Target, the bacterial phosphocarrier protein HPr: MHKKTIMLNSDEGLHARPAAKFVQKANKYQSEIEIEFCGSRVNGKSIIGIMSLGAYPGENITIMANGVDEKKAVEDLINFLQSGYKEI

Starting design, a 69-residue minibinder: SMEEKKAVEAVKNGDIEGHLKIIEGMNLEQILDVFDTLVGMLLESDDPELSKALEEAIVKAFKLIMARS

This is the structural model for those sequences.
């Protein structure tokens, strides 16, 4: 398992469009993906799960991955979140 | 399903209230299918007006899914 905690510094938080892009990116990896926020864990490949977190800018979230590509997955997802959701 | 297509078409027409009335009559599985379709459409949309309608519809479907879960 690989994990990293970062601060959301985007203006938007993880609402519908950023959440959908996150899921689309997360689905490219074989690893199981989880997101933790305020003691809640959700499946990082579930749009409903991510939107239910209610994560907003300035808060810390933890991205966790477990699988053959876990390090790559965490790095790429963190870069997406820290880029202000600019990845296509 | 015909009902799912009607719900999606209402969003395309900007009729969020009609969309909500339709999905309120669905079972949870149907609402999840509509939700997934709307999210896919949002990812493909380059029309700002459609994107805003899709975002509103997605949030309403999401709240309904959570209320019935």

The site on HPr is mostly helical. Ile47, Ile48 and Met51 form a hydrophobic patch beside Ser52, while a second stretch offers Ala16, Ala20 and the positively charged Arg17 and Lys21. The binder meets both with its third and fourth helices. From here on, target residues are marked HPr, and all others are the binder's.

Every structure and binding outcome here comes from computation rather than measurement.

## Trial 1: Positions 35 and 51

Phe35 rests against HPr Ile47, Ile48 and Met51, and Ser51 hydrogen-bonds to HPr Arg17. What does Phe35→Ile/Ser51→Trp do?

Result: Predicted binding is reduced, and the variant cannot be placed reliably. Isoleucine may cover less of the patch, or tryptophan may crowd the arginine.

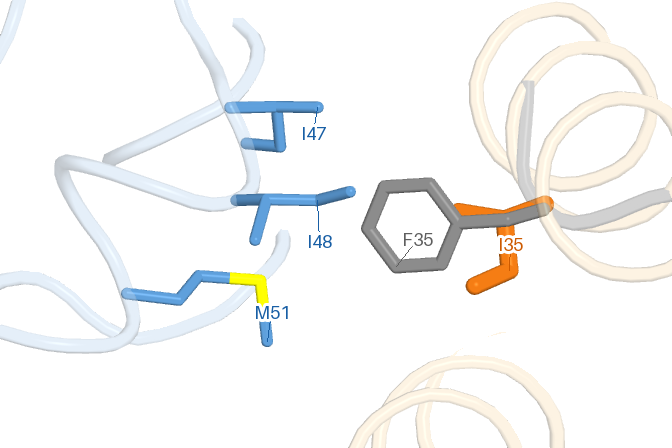
Phe35→Ile laid onto the earlier pose by HPr Ile47, Ile48 and Met51, with the old side chain gray, the new one orange and target residues blue. The close-ups each come from a single predicted structure, whose polar contacts are dashed; the text goes by what most predictions agree on, which may be fewer bonds.

## Trial 2: Position 57

Ala57, in helix 4, has no steady contact with HPr. Does Ala57→Gly matter?

Result: The substitution is predicted to be about neutral, though the variant's pose is uncertain. The starting design is retained.

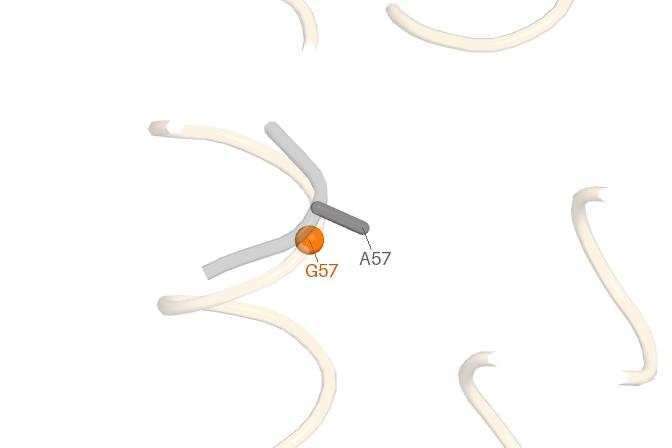
Ala57→Gly, with no target residue close enough to draw.

## Trial 3: Positions 62 and 66

In helix 4, Phe62 lies against HPr Ile48, Met51 and Ser52, while Met66 grazes HPr Ile48 and Ser52. How does Phe62→His/Met66→Ile fare?

Result: Predicted binding is improved, and both substitutions carry forward. His62 keeps the packing and adds hydrogen bonds to HPr Ser52 and the backbone of HPr Ile48, while Ile66 remains peripheral. The new bonds may explain the gain, but this trial cannot separate the two changes.

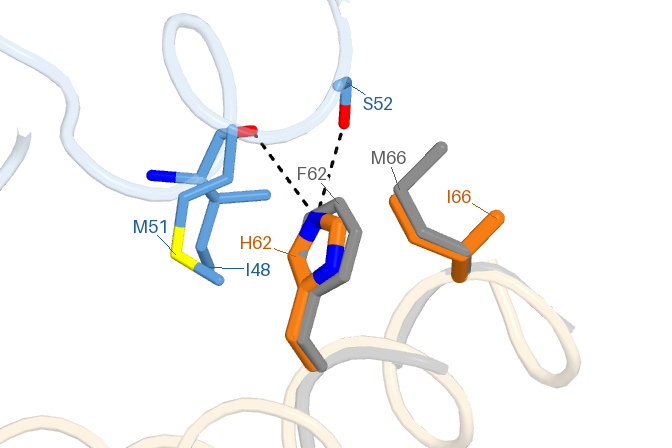
Phe62→His/Met66→Ile with HPr Ile48, Met51 and Ser52.

## Trial 4: Positions 6 and 45

Neither Lys6 in helix 1 nor Ser45 in a loop consistently touches HPr. What comes of Lys6→Glu/Ser45→Asn?

Result: The modelled interaction gets stronger, making this the best design so far. Glu6 has no steady contact and Asn45 only brushes HPr Arg17, so the contacts do not explain why.

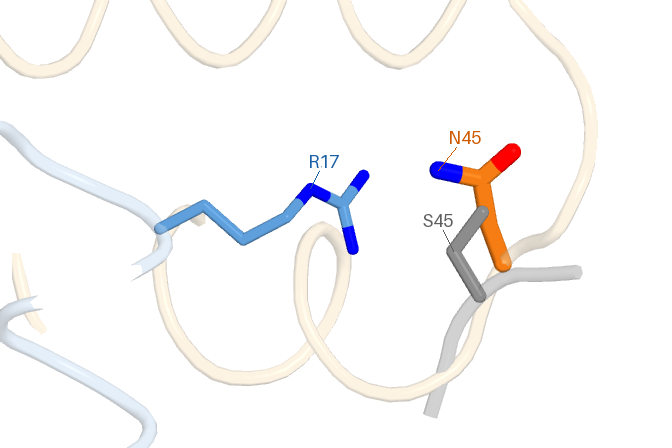
Ser45→Asn beside HPr Arg17.

## Trial 5: Position 62

His62 packs against HPr Ile48, Met51 and Ser52, hydrogen-bonding to the first and last. What happens with His62→Phe?

Result: Predicted binding is weaker, so histidine stays. Phenylalanine touches the same residues without the hydrogen bonds, and Leu42 loses contact with HPr Ala16. This isolated change suggests that the edge of the patch suits a ring with polar atoms.

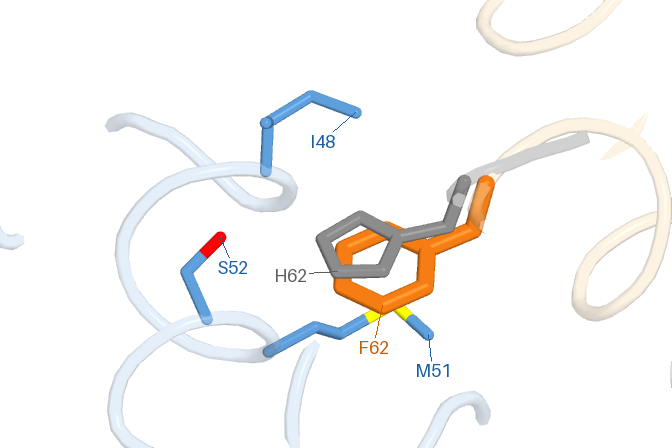
His62→Phe with HPr Ile48, Met51 and Ser52.

## Trial 6: Position 36

Asp36, in helix 3, makes no lasting contact with the target. What is the effect of Asp36→Tyr?

Result: Predicted binding is greatly improved, and Tyr36 joins the best design so far. It packs against HPr Ile47, probably covering hydrophobic surface that the short, charged aspartate could not.

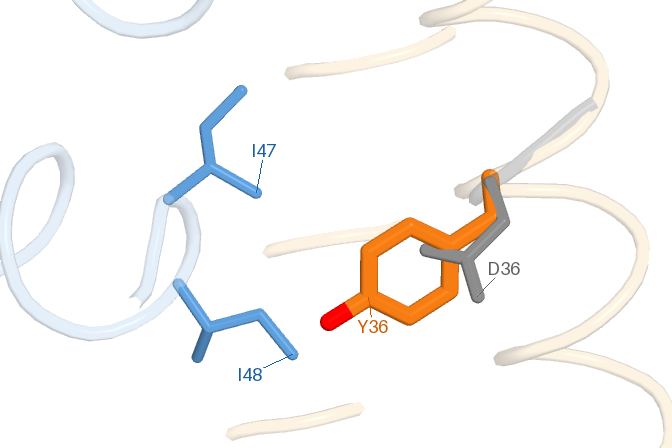
Asp36→Tyr near HPr Ile47 and Ile48.

## Trial 7: Positions 36 and 58

Tyr36 contacts HPr Ile47, and Ile58 in helix 4 contacts HPr Met51. How does Tyr36→Val/Ile58→Val compare?

Result: The modelled interaction gets much weaker. Val36 loses the contact, while Val58 still reaches HPr Met51. Glu55 also trades a hydrogen bond to HPr His15 for a salt bridge with HPr Arg17. Thinner packing at either position could be responsible.

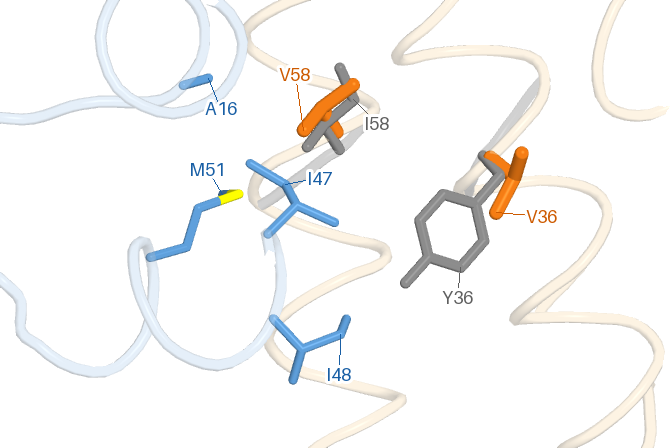
Tyr36→Val/Ile58→Val with HPr Ala16, Ile47, Ile48 and Met51.

## Trial 8: Positions 43 and 45

Leu43 in helix 3 sits against HPr Ala20 and Lys21, and Asn45 now has a backbone hydrogen bond with HPr Arg17. What about Leu43→Ile/Asn45→Arg?

Result: The pair is predicted to be strongly deleterious. Ile43 keeps only HPr Ala20, Arg45 just grazes HPr Arg17, and Glu55 loses HPr His15 and Ala16. Altered branching may spoil the fit, or the added positive charge may repel this basic stretch.

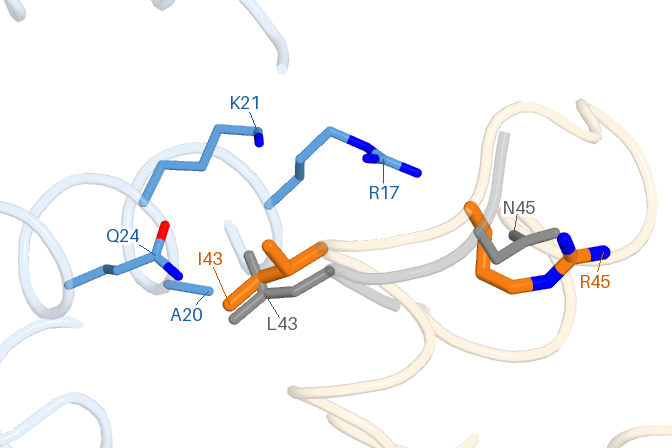
Leu43→Ile/Asn45→Arg with HPr Arg17, Ala20, Lys21 and Gln24.

## Trial 9: Position 51

Ser51, in helix 4, hydrogen-bonds to HPr Arg17. What follows from Ser51→Arg?

Result: Predicted binding is sharply reduced, and no dependable pose emerges. A long, positive side chain facing another arginine probably brings both crowding and repulsion.

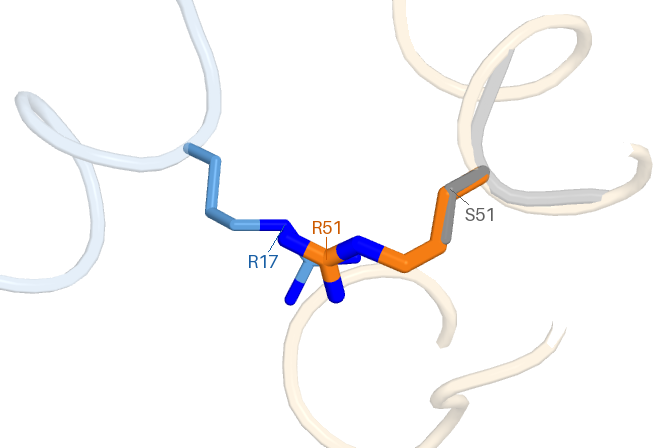
Ser51→Arg laid onto the earlier pose beside HPr Arg17.

## Trial 10: Positions 42 and 59

Leu42 in helix 3 packs against HPr Ala16 and Arg17, with a backbone hydrogen bond to the latter. Val59 in helix 4 skims HPr Met51. What does Leu42→Arg/Val59→Trp do?

Result: Predicted binding is far weaker, and the binder's placement is uncertain. Either a positive charge near HPr Arg17 or the bulk of tryptophan could be the cause.

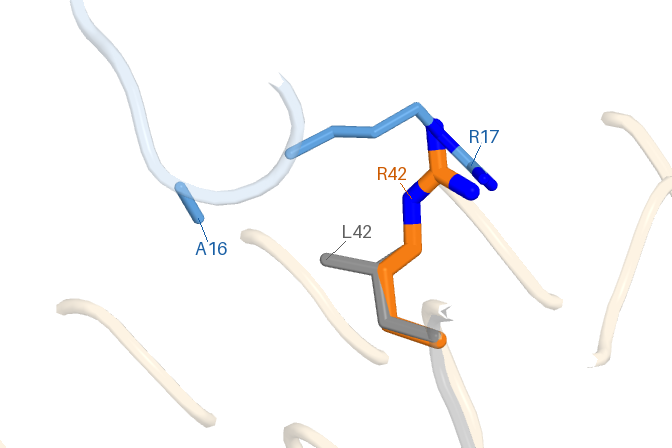
Leu42→Arg laid onto the earlier pose by HPr Ala16 and Arg17.

## Trial 11: Position 24

Glu24, in helix 2, has no steady partner on HPr. Does the charge reversal Glu24→Lys register?

Result: Predicted binding is essentially unchanged, and Glu24 stays. Lysine finds no partner either, presumably because this position lies away from the interface.

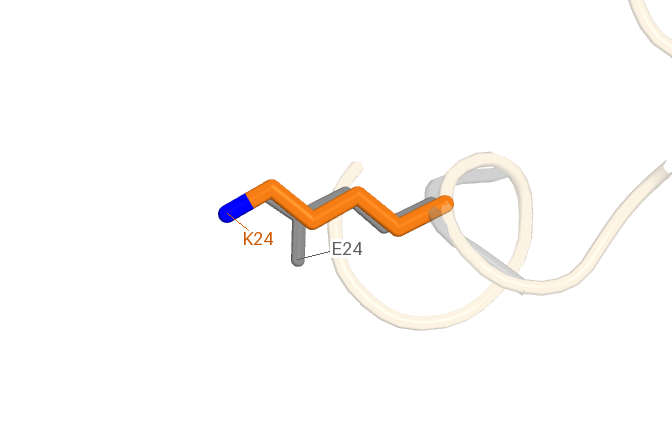
Glu24→Lys, with no target residue close enough to draw.

## Trial 12: Position 58

Ile58 leans on HPr Met51. How does Ile58→Phe fare?

Result: The modelled interaction gets far weaker, with no reliable pose. Both side chains are hydrophobic, so the likely problem is the ring's size or shape.

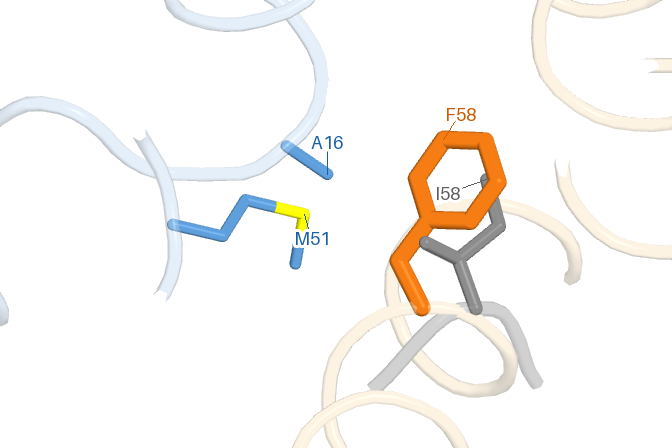
Ile58→Phe near HPr Ala16 and Met51.

## Trial 13: Positions 36 and 58

Tyr36 and Ile58 touch HPr Ile47 and Met51, respectively. What happens with Tyr36→Gly/Ile58→Val?

Result: Predicted binding is greatly reduced. Gly36 makes no steady contact, and Val39 also loses HPr Ile47. Val58 keeps HPr Met51, and Glu55 gains a salt bridge with HPr Arg17. Glycine may cost packing and loosen the helix, but Val58 could contribute too.

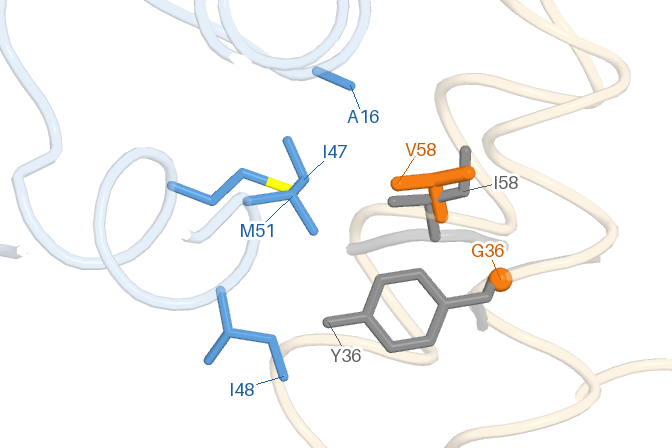
Tyr36→Gly/Ile58→Val with HPr Ala16, Ile47, Ile48 and Met51.

## Trial 14: Positions 37 and 45

Thr37 in helix 3 has no regular target contact, while Asn45 has its backbone hydrogen bond with HPr Arg17. What comes of Thr37→Glu/Asn45→Ser?

Result: The pair is predicted to be roughly neutral and is not kept. Glu37 finds no partner, Ser45 only brushes HPr Arg17, Tyr36 loses HPr Ile47 and Glu55 loses HPr Ala16. The contacts do not explain why these losses cost so little.

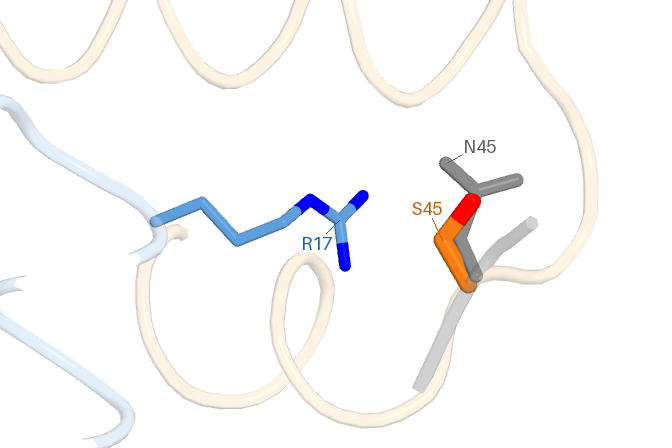
Asn45→Ser beside HPr Arg17.

## Trial 15: Position 39

Val39, in helix 3, rests on HPr Ile47. What is the effect of Val39→Met?

Result: Predicted binding is weaker. Met39 reaches HPr Ala20 as well as Ile47, but Leu43 loses HPr Lys21. The longer side chain may gain its contact at a neighbor's expense.

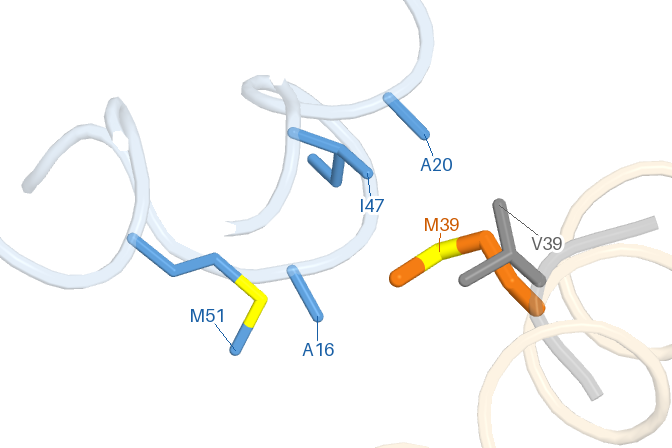
Val39→Met with HPr Ala16, Ala20, Ile47 and Met51.

## Trial 16: Positions 55 and 58

In helix 4, Glu55 hydrogen-bonds to HPr His15 and touches HPr Ala16, while Ile58 meets HPr Met51. How does Glu55→Tyr/Ile58→Val compare?

Result: The pair is predicted to be highly deleterious, and the pose is unresolved. Losing a carboxylate near HPr His15 and Arg17 may matter, although Val58 is again an alternative explanation.

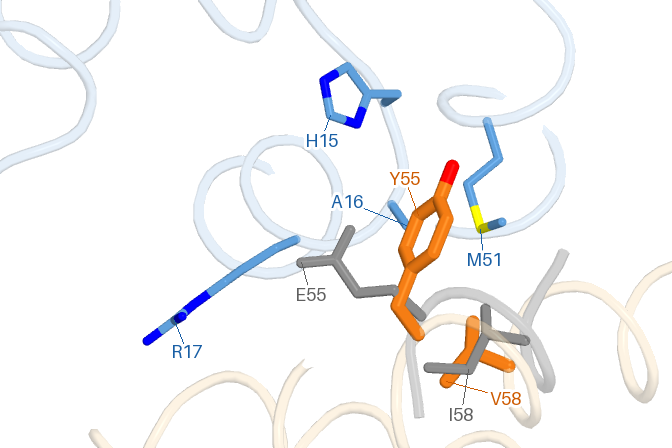
Glu55→Tyr/Ile58→Val with HPr His15, Ala16, Arg17 and Met51.

## Trial 17: Positions 36 and 58

With Tyr36 against HPr Ile47 and Ile58 against HPr Met51, what does Tyr36→Leu/Ile58→Tyr do?

Result: The modelled interaction gets much weaker, and the binder cannot be confidently positioned. A ring at 58 may fit poorly, as trial 12 suggests, though the change at 36 could also count.

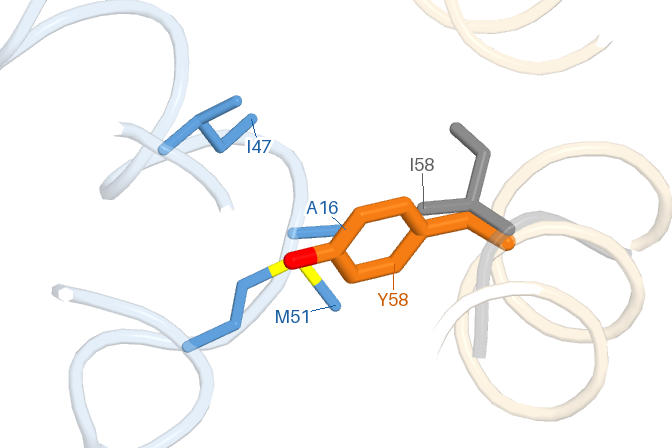
Ile58→Tyr laid onto the earlier pose by HPr Ala16, Ile47 and Met51.

## Trial 18: Positions 43 and 65

Leu43 contacts HPr Ala20 and Lys21, and Ile65 in helix 4 contacts HPr Ile48. What about Leu43→Tyr/Ile65→Met?

Result: Predicted binding is far weaker, with no trustworthy pose. Tyrosine may be too bulky here, or flexible methionine may pack less snugly than isoleucine.

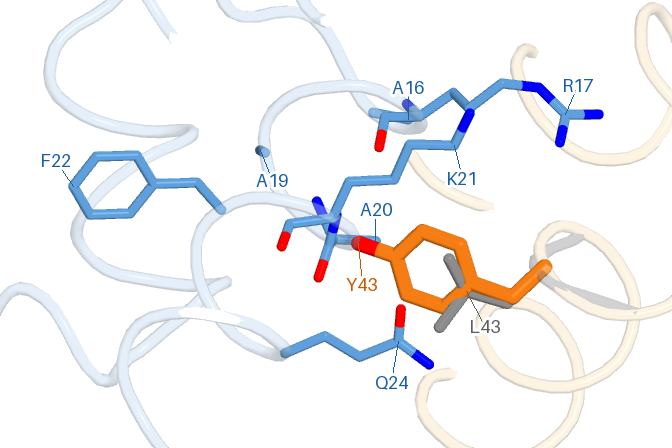
Leu43→Tyr laid onto the earlier pose near HPr residues including Arg17, Ala20, Lys21 and Gln24.

## Trial 19: Position 65

Ile65 lies against HPr Ile48. What follows from Ile65→Glu?

Result: Predicted binding is sharply reduced, and the pose is uncertain. Glutamate probably gives up hydrophobic packing and puts a charge against a surface that cannot compensate for it.

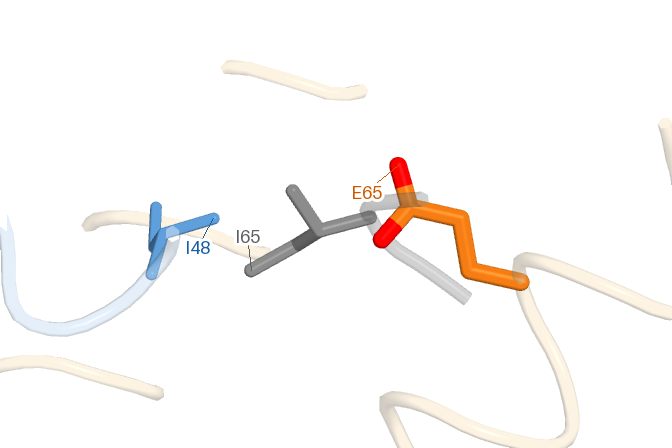
Ile65→Glu laid onto the earlier pose beside HPr Ile48.

## The final design

The overall best comes from trial 6 and carries Lys6→Glu/Asp36→Tyr/Ser45→Asn/Phe62→His/Met66→Ile. Its predicted binding is far stronger than the starting design's, and its interface is modelled with confidence.

Final sequence: SMEEKEAVEAVKNGDIEGHLKIIEGMNLEQILDVFYTLVGMLLENDDPELSKALEEAIVKAHKLIIARS

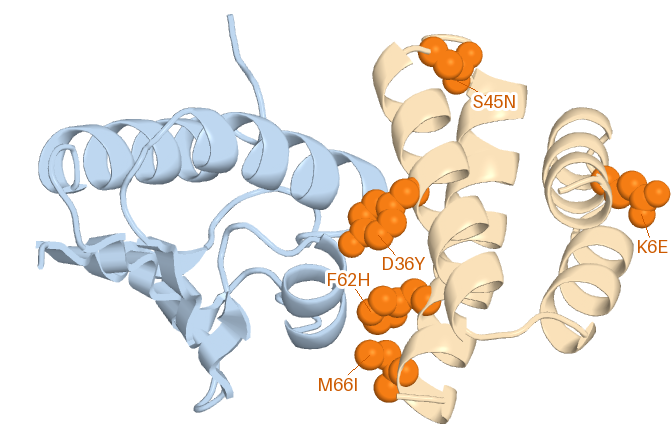
The final complex, with HPr pale blue, the binder pale orange and side chains that differ from the start as orange spheres.

## What HPr wants from a binder

The predictions favor hydrophobic cover over HPr Ile47, Ile48 and Met51, supplied by Phe35, Tyr36, Val39, Ile58 and Ile65. Tyrosine at 36 gives a large gain over aspartate, though its contact with HPr Ile47 may not be the whole reason. At the patch's edge, they prefer histidine at 62, a ring that both packs and hydrogen-bonds.

Along the stretch from HPr His15 to Lys21, the favored design packs with Leu42 and Leu43 and hydrogen-bonds through small, polar Ser51 and acidic Glu55. Of these, only Ser51 is tested alone. Loop position 45 appears to accept either asparagine or serine.

The predictions argue against arginine facing HPr Arg17, a negative charge at 65, an aromatic ring at 58 and the longer methionine at 39. Valine at 58 also deserves caution: every variant carrying it has much weaker predicted binding, although it is never tried alone.